# Side-chain swaps in a nanobody against a Lonsdalea NAD(P)-binding protein

The starting design was a 117-residue nanobody (VHH) directed at an NAD(P)-binding domain-containing protein from Lonsdalea britannica, possibly a single domain of it. All structures and binding effects described here were computed and, however plausible, were not measured.

Target sequence: MTKHISLVGVGVLGKAIALRLRQCQYTLSLYNRTASKAEALTGSGVHAVSSLSQLLTRKAPIILICLTDAQATKTLFCTPEIKNKLEECQPLIVNISTIGPQDSQHMEAFFQRHGAHYVEAPFPGAPKARAPANWLAG

Starting nanobody: QVQLQESGGGLVQAGGSLRLSCAASGSISSIRPVGWYRQAPGKQRELVAVIGEDFEVPADSVKGRFTISRDNAKNTVYLQMDSLRPEDTAVYYCNANNSGGKRGRYWGQGTQVTVSS

Predicted complex (target, then binder):
Amino acid sequence: MTKHISLVGVGVLGKAIALRLRQCQYTLSLYNRTASKAEALTGSGVHAVSSLSQLLTRKAPIILICLTDAQATKTLFCTPEIKNKLEECQPLIVNISTIGPQDSQHMEAFFQRHGAHYVEAPFPGAPKARAPANWLAG
Amino acid sequence: QVQLQESGGGLVQAGGSLRLSCAASGSISSIRPVGWYRQAPGKQRELVAVIGEDFEVPADSVKGRFTISRDNAKNTVYLQMDSLRPEDTAVYYCNANNSGGKRGRYWGQGTQVTVSS
């Protein structure tokens, strides 16, 4: 069974994670504000989408967030359309960025209020960082 | 639309085990993902573990002690809690956020787990 993961943010860390997941044969949907960064990775089960709305329409059960700060993440997800799609999809949001405790509590409350489950999994040694074991098997 | 009901809580000695059950009113294979949460007195509700079709993710605070699983034939998600500690005392809830409609997350009554020292 092919596992599907969506990734928001294809900067240095996000690209490393996407390449690792591709090696593990995940189906990937990628969104990045600068579209060319996501498009450069397309092929072999990797799809770039042009909006967060399109990303959510693909209904991956896991969405990785690899953005620079909590405010950027809140701003990106805070539209009524995106909130509605989160409630429809009910995904697990994994925030890979390191954020402060207050931002962490606000982020958790935001995603949970809108139907998602939320965890933080910062990667101290990217690209050698570890994802939760069940989606990086080995 | 799926509704979830928690059961299996109780009083247990520290170091003991309990298994909680989360029964779904519809096919659990359409529920994505299901989370177990807990709320101790005076604290915010926190995620304990989450399960989807191809993943299980425990929170750091319970990693190695709690295991989330599911049985699609029974439409049930389980939380196996081992090596219980007094700080695990809380009301435990399961949730997939389609109970009670589209707007906001619905929380049932939960199931009480009390761990005595």
């Amino acid at each position: 069974m092919t596992k599907h993961i969506s990734l928001v943010g294809v900067g240095v860390l996000g690209k490393a994670i996407a390449l690792r997941l591709r090696q593990c044969q995940y189906t990937l949907s990628l969104y990045n504000r600068t579209a060319s960064k996501a498009e450069a990775l397309t092929g072999s089960g990797v799809h770039a989408v042009s909006s967060l709305s399109q990303l959510l329409t693909r209904k991956a059960p896991i969405i990785l967030i690899c953005l620079t700060d909590a405010q950027a993440t809140k701003t990106l997800f805070c539209t009524p359309e995106i909130k509605n799609k989160l409630e429809e999809c009910q995904p697990l949001i994994v925030n890979i960025s390191t954020i402060g405790p207050q931002d962490s509590q606000h982020m958790e409350a935001f995603f949970q209020r809108h139907g998602a489950h939320y965890v933080e999994a910062p990667f101290p040694g990217a690209p050698k960082a570890r994802a939760p074991a069940n989606w990086l098997a080995g | 639309q799926v509704q979830l009901q928690e059961s299996g809580g109780g009083l247990v000695q520290a170091g003991g085990s309990l298994r909680l059950s989360c029964a779904a009113s519809g096919s659990i294979s359409s529920i994505r993902p299901v989370g177990w949460y807990r709320q101790a007195p005076g604290k915010q509700r926190e995620l304990v573990a989450v399960i989807g079709e191809d993943f299980e993710v425990p929170a750091d605070s319970v990693k190695g002690r709690f295991t989330i699983s599911r049985d699609n034939a029974k439409n049930t998600v389980y939380l196996q809690m081992d090596s219980l500690r007094p700080e695990d005392t809380a009301v435990y809830y399961c949730n997939a956020n389609n109970s009670g409609g589209k707007r906001g997350r619905y929380w049932g009554q939960g199931t009480q787990v009390t761990v005595s020292s």

Numbering runs sequentially along each chain and follows no antibody scheme. The nanobody sat across the target's strand residues Leu92 and His117. Binder Pro33 (CDR1) and Val50 (CDR2) rested on both, and framework Tyr37 hydrogen-bonded to target His117. Binder Phe55 and Val57 also covered target Leu92, while binder Arg32 and Arg105 bonded to the target's backbone on either side.

Each trial was compared with the reference, the best design up to that point.

## Trial 1: Pro33Tyr/Gly35Arg/Asp54Glu/Val57Tyr

The modelled interface deteriorated sharply, leaving no reliable pose. Binder Pro33 had fitted against target Pro91, Leu92 and His117, with binder Gly35 just grazing the histidine. Tyrosine and arginine may have crowded this spot, although the CDR2 swaps could also have contributed.

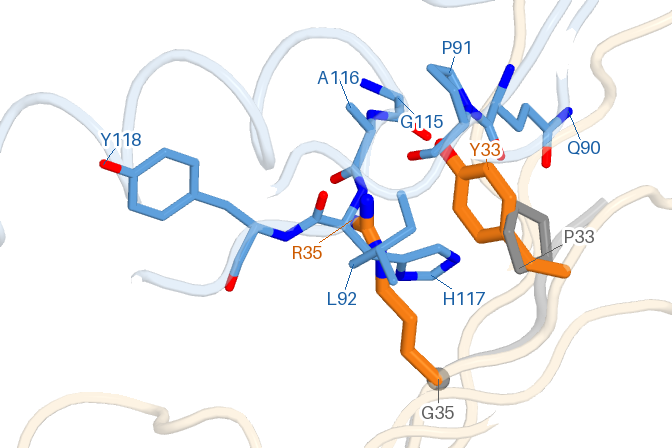
Pro33Tyr/Gly35Arg near target Pro91, Leu92 and His117, with old side chains gray, new ones orange and target residues blue. In every panel, a dashed line is a polar contact in that particular model; the text counts only contacts that most of the models share.

## Trial 2: Arg32Lys/Phe55Tyr/Asn97Asp/Arg105Leu

By the model, this variant was far less likely to bind, and it could not be placed with confidence. Binder Phe55 had lain on target Ile62 and Leu92, where an added hydroxyl might be unwelcome. Both replaced arginines had bonded to the target's backbone, and Asn97Asp added charge where the binder met target Gln90 and Gly115. No single cause could be separated.

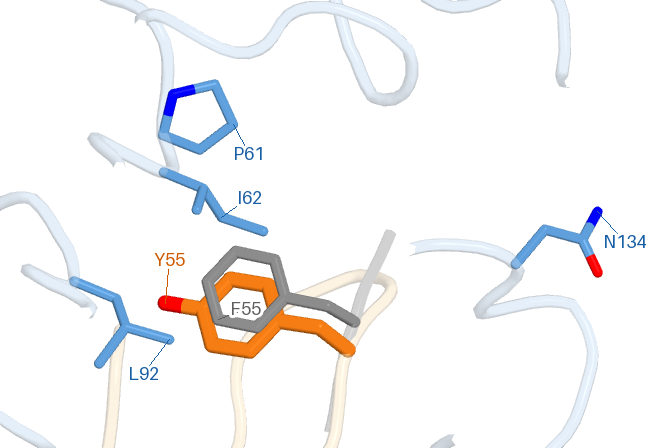
Phe55Tyr beside target Pro61, Ile62 and Leu92.

## Trial 3: Pro33Ser/Val57Tyr/Arg105Leu

The modelled interface improved, and this design became the reference. Binder Ser33 gave up proline's packing but offered a small polar partner for target His117. Binder Tyr57 reached beyond target Leu92 to Val119 and Trp135, covering more hydrophobic surface. Binder Leu105 lay against target Gln112, Gly115 and His117, with a main-chain hydrogen bond to Gln112. The pose shifted, and binder Arg103 gained a salt bridge to target Glu87. Credit belonged to the swaps jointly.

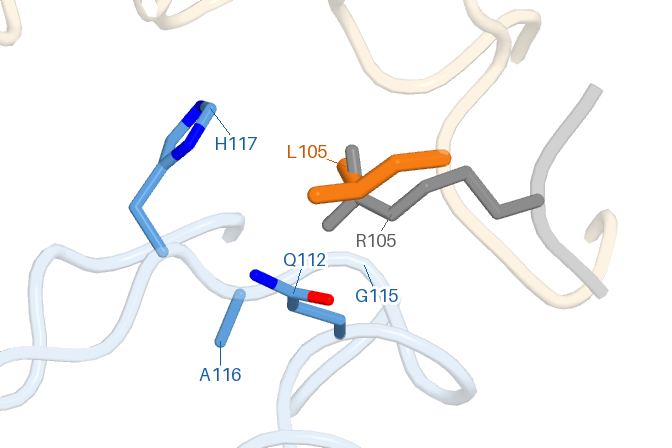
Arg105Leu beside target Gln112, Gly115, Ala116 and His117.

## Trial 4: Phe55Leu/Asn97Arg/Gly100Tyr/Arg103Lys

These swaps made binding less likely in the model. Binder Arg97 formed new hydrogen bonds to target Ala116 and His117, but Lys103 did not retain the salt bridge to target Glu87, despite its positive charge. The smaller binder Leu55 lost target Pro61, and Tyr100 found no lasting partner. In the shifted pose, binder Leu105 also stopped packing against target Gln112 and His117. The losses apparently outweighed the gains.

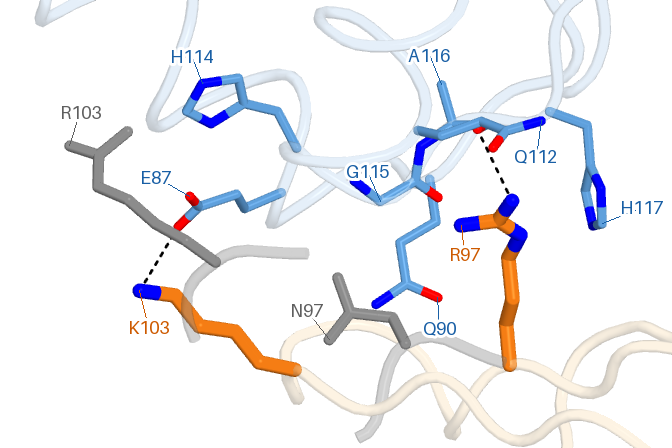
Asn97Arg/Arg103Lys near target Glu87, Gln90, Ala116 and His117.

## Trial 5: Val50Tyr/Gly101Gln

The modelled interface deteriorated. Binder Tyr50 covered target Leu92 and His117, as valine had, and Gln101 made no steady contact. The pose moved, giving binder Asn97 a hydrogen bond to target Gln90 but taking binder Phe55 off target Leu92. The larger ring may have displaced useful packing.

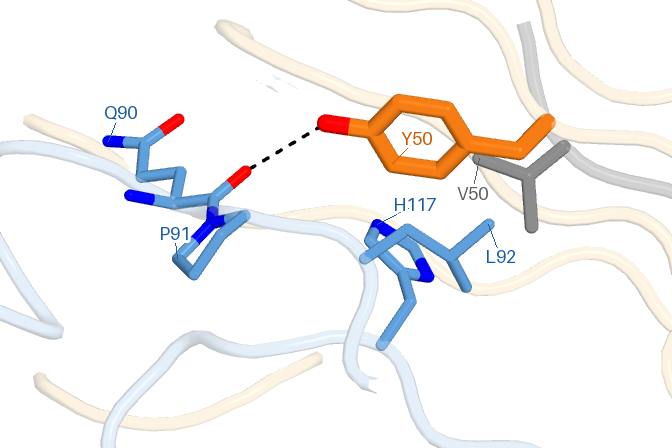
Val50Tyr beside target Leu92 and His117.

## Trial 6: Ser30Thr/Ser33Tyr/Tyr57Ile/Arg103Ser

Binding became much less likely by the model, which found no dependable pose. The swaps removed the binder side chains that had bonded to target His117 and Glu87 and shortened the one reaching target Trp135. Tyrosine at binder position 33 again accompanied a lost pose, consistent with limited room there.

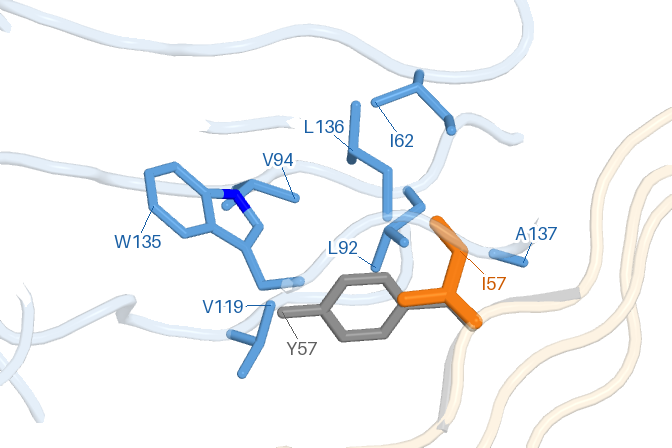
Tyr57Ile near target Leu92, Val119 and Trp135.

## Trial 7: Arg32Leu/Ser33His/Gly100Asn/Gly104Trp

The modelled interface deteriorated severely, with no trustworthy placement. Binder Arg32 had rested on target Gln90, and Ser33 had bonded to target His117. Histidine put another ring at binder position 33, while tryptophan replaced a glycine that skimmed target residues 112 to 115. Crowding at either site was plausible.

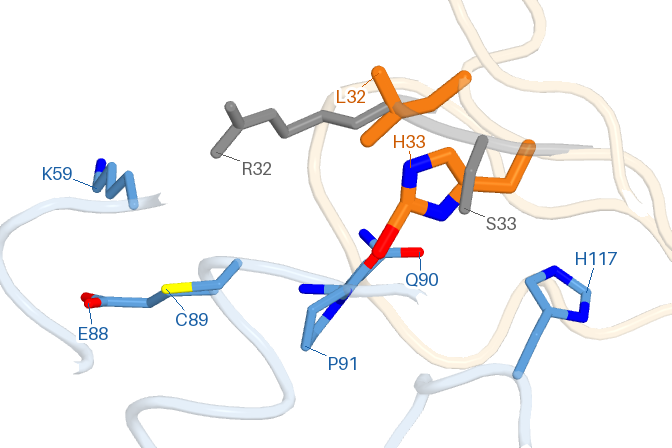
Arg32Leu/Ser33His near target Gln90, Pro91 and His117.

## Trial 8: Ile31Val/Leu105Arg

This pair greatly improved the modelled interface and was carried forward as the reference. The restored binder Arg105 lay along target Gln112 and hydrogen-bonded to the backbone of target Ala116. Arginine's long chain and terminal donors suit such an exposed loop backbone. Binder Arg32 gained packing on target Pro61, although the salt bridge to target Glu87 was lost. Binder residue 31 had no steady contact before or after, so Arg105 was the likelier contributor, though it was not tested alone.

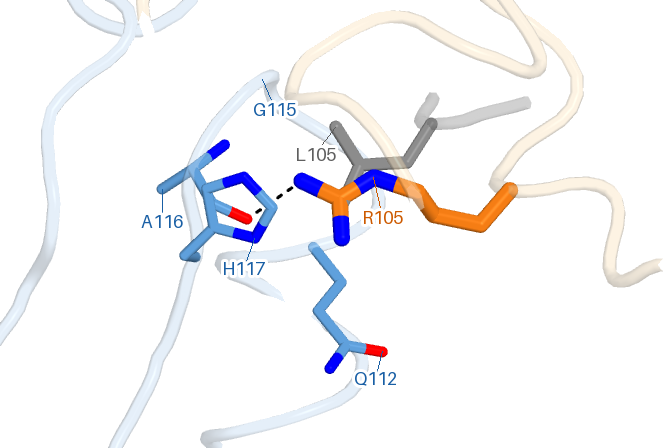
Leu105Arg beside target Gln112, Gly115, Ala116 and His117.

## Trial 9: Val34Gln/Ala96Asn/Lys102Tyr/Gly104Gln

The modelled interface was essentially unchanged, and the reference was kept. Binder positions 34, 96 and 104 remained at the fringe of the interface, while position 102 lost its main-chain bond to target Arg113. As the pose shifted, CDR1 exchanged bonds to target Lys59 and His117 for bonds to target Gln90, apparently an even trade.

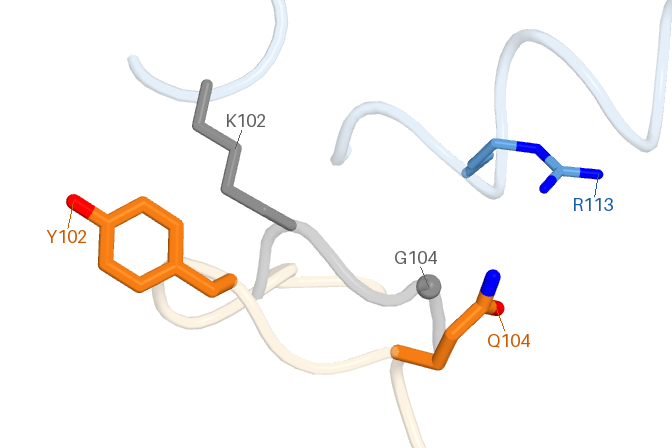
Lys102Tyr/Gly104Gln near target Arg113.

## Trial 10: Glu56Ala/Tyr57Phe/Lys102Pro/Arg105Ser

The model rated this variant far less likely to bind. Binder Phe57 kept most of tyrosine's hydrophobic contacts, and position 56 stayed peripheral. The clearer losses lay in CDR3, where Ser105 no longer reached target Gln112 or Ala116 and Pro102 lost the bond to target Arg113. Binder Asn97 also released the backbone of target Gln90 in the altered pose.

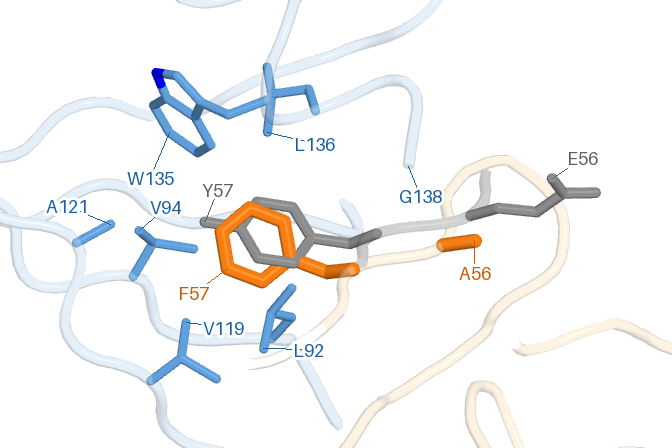
Glu56Ala/Tyr57Phe near target Leu92, Val119, Trp135 and Leu136.

## Trial 11: Asn98Gln/Arg105Asn

A large deterioration of the modelled interface followed. Binder Gln98 remained marginal, while Asn105 only brushed target Gln112 and lost the bond to target Ala116. Asparagine can donate hydrogen bonds but was probably too short here. CDR1 also moved from target Lys59, Pro61 and Cys89 toward Gln90.

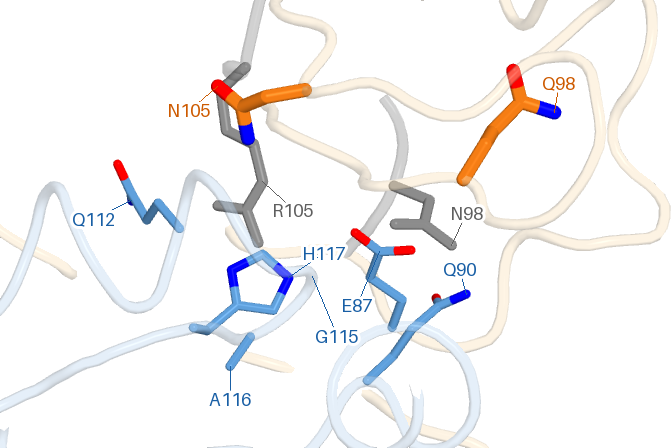
Asn98Gln/Arg105Asn near target Gln90, Gln112 and Ala116.

## Trial 12: Phe55Leu/Glu56Gly/Tyr57Val

The modelled interface deteriorated markedly. Binder Leu55 picked up target Trp135 but left Pro61 and Leu92, and binder Val57 kept only target Val119 from tyrosine's broad patch. Gly56 hardly met the target. The pose shifted, and binder Tyr37 moved its hydrogen bond from target His117 to Gln112. Shrinking both aromatic side chains together probably left too little hydrophobic cover.

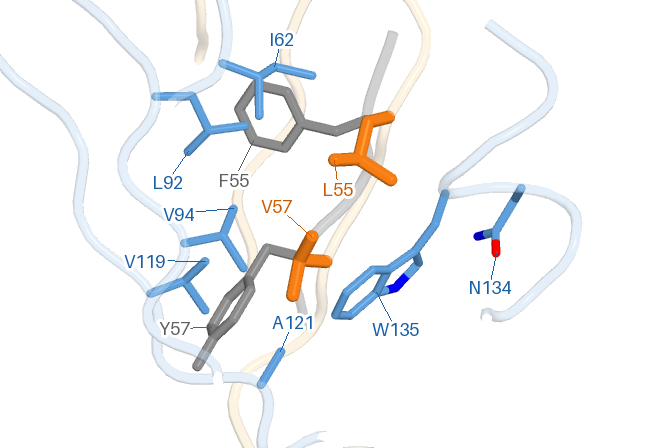
Phe55Leu/Tyr57Val near target Ile62, Leu92, Val119 and Trp135.

## Trial 13: Arg32Asn/Glu53Leu/Tyr57Val

This combination was much less likely to bind, by the model, and yielded no credible pose. Binder Arg32 had bonded to the backbone of target Lys59 and Cys89, and Tyr57 had spread from target Leu92 to Leu136. Both were shortened, while leucine replaced a glutamate that had no steady contact.

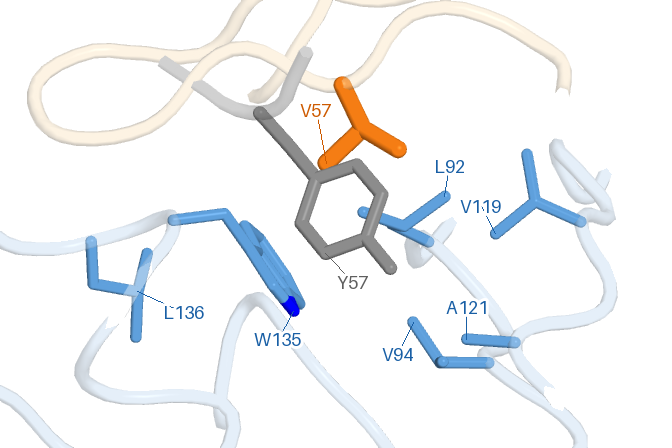
Tyr57Val near target Leu92, Val94, Val119 and Trp135.

## Trial 14: Arg32Asn/Glu53Leu/Glu56Gly/Tyr57Val

The modelled interface improved, making this design the reference. In a shifted pose, binder Leu53 settled against target Ile5, Tyr26, Pro61 and Ile62, a hydrophobic patch better suited to leucine than glutamate. Binder Asn32 bonded to the backbone of target Cys89 and Gln90, and binder Asp54 formed a salt bridge with target Lys3. These gains apparently offset the narrower packing of binder Val57 and the lost bond from binder Tyr37 to target His117.

Only Glu56Gly separated this variant from trial 13, so it was decisive in this background. Gly56 merely grazed target Asn134, and its contacts did not explain the effect. Added flexibility or the removal of a charge may have let CDR2 settle, although the same swap had not been enough in trial 12.

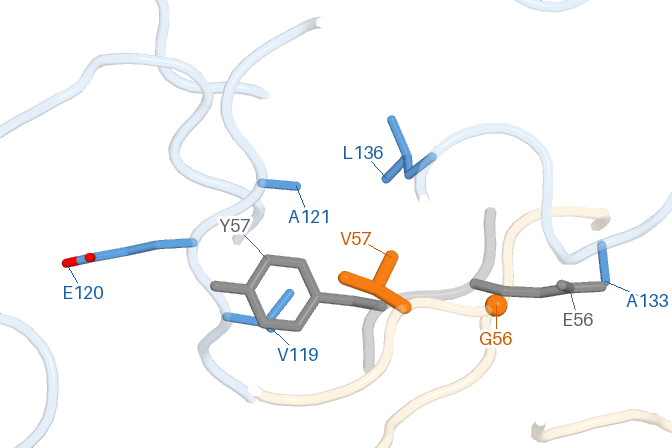
Glu56Gly/Tyr57Val near target Val119, Ala121 and Leu136.

## Trial 15: Ser29Asn/Gly52Tyr

Predicted binding became far less likely, and no convincing pose remained. Binder Ser29 had only brushed target Met1. Binder Gly52 lay close to target Ile62 and Leu92, where a tyrosine may have lacked room beside the existing CDR2 packing.

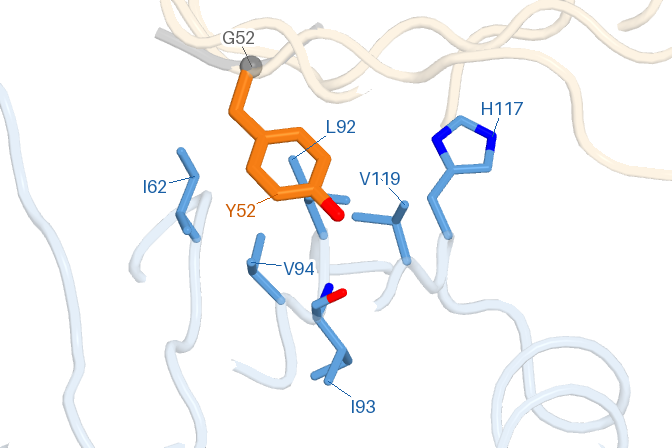
Gly52Tyr near target Ile62, Leu92 and Val94.

## Trial 16: Val34Ser/Asn95Trp

The modelled interface deteriorated greatly, and the binder's position became uncertain. Binder Asn95 had hydrogen-bonded to target His117, which binder Val34 only grazed. Tryptophan probably traded that bond for excess bulk, although Val34Ser might also have disturbed the nanobody's fold.

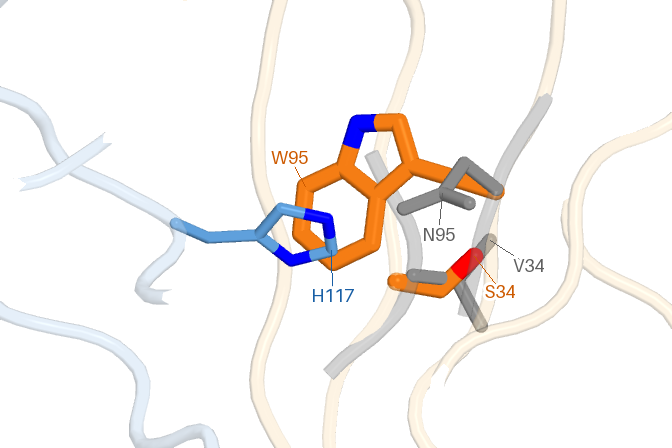
Val34Ser/Asn95Trp near target His117.

## Final design

The trial 14 design was the best overall. It had a confidently predicted interface and, by the model, was far more likely to bind than the start. Its net changes were Ile31Val/Arg32Asn/Pro33Ser/Glu53Leu/Glu56Gly, since positions 57 and 105 had returned to their original residues.

Final nanobody: QVQLQESGGGLVQAGGSLRLSCAASGSISSVNSVGWYRQAPGKQRELVAVIGLDFGVPADSVKGRFTISRDNAKNTVYLQMDSLRPEDTAVYYCNANNSGGKRGRYWGQGTQVTVSS

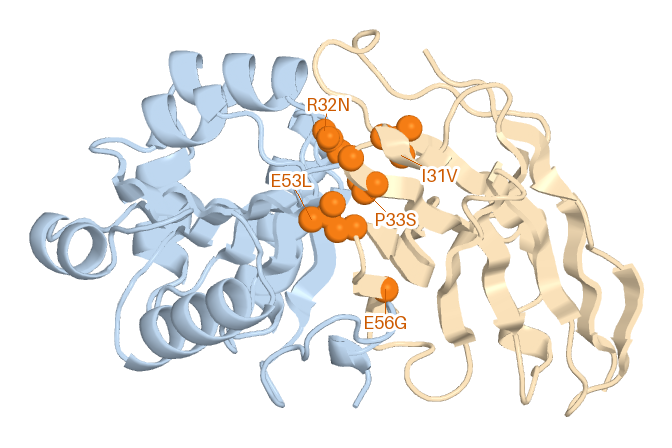
The final complex, with the target pale blue, the binder pale orange and side chains that differ from the start as orange spheres.

## What the predictions favored

The predictions favored compact polar partners for target His117, supplied by binder Ser33 and Asn95. They also favored hydrophobic cover from CDR2, with Val50 on target Leu92 and Val119, and Leu53 and Phe55 on target Ile5, Tyr26 and Ile62. Valine sufficed at binder position 57 in this arrangement, which depended on Gly56.

Around this core, binder Asn32 and Asn97 bonded to the target's backbone near Gln90, while binder Asp54 and Arg103 paired with target Lys3 and Glu87. A long hydrogen-bond donor, arginine, was favored at binder position 105 to reach target Ala116.

Bulky rings at binder positions 33, 50, 52 and 95, replacements for Phe55, and short polar residues at 105 all accompanied poorer predictions. Each came with other swaps, so the case for avoiding them rested on inference.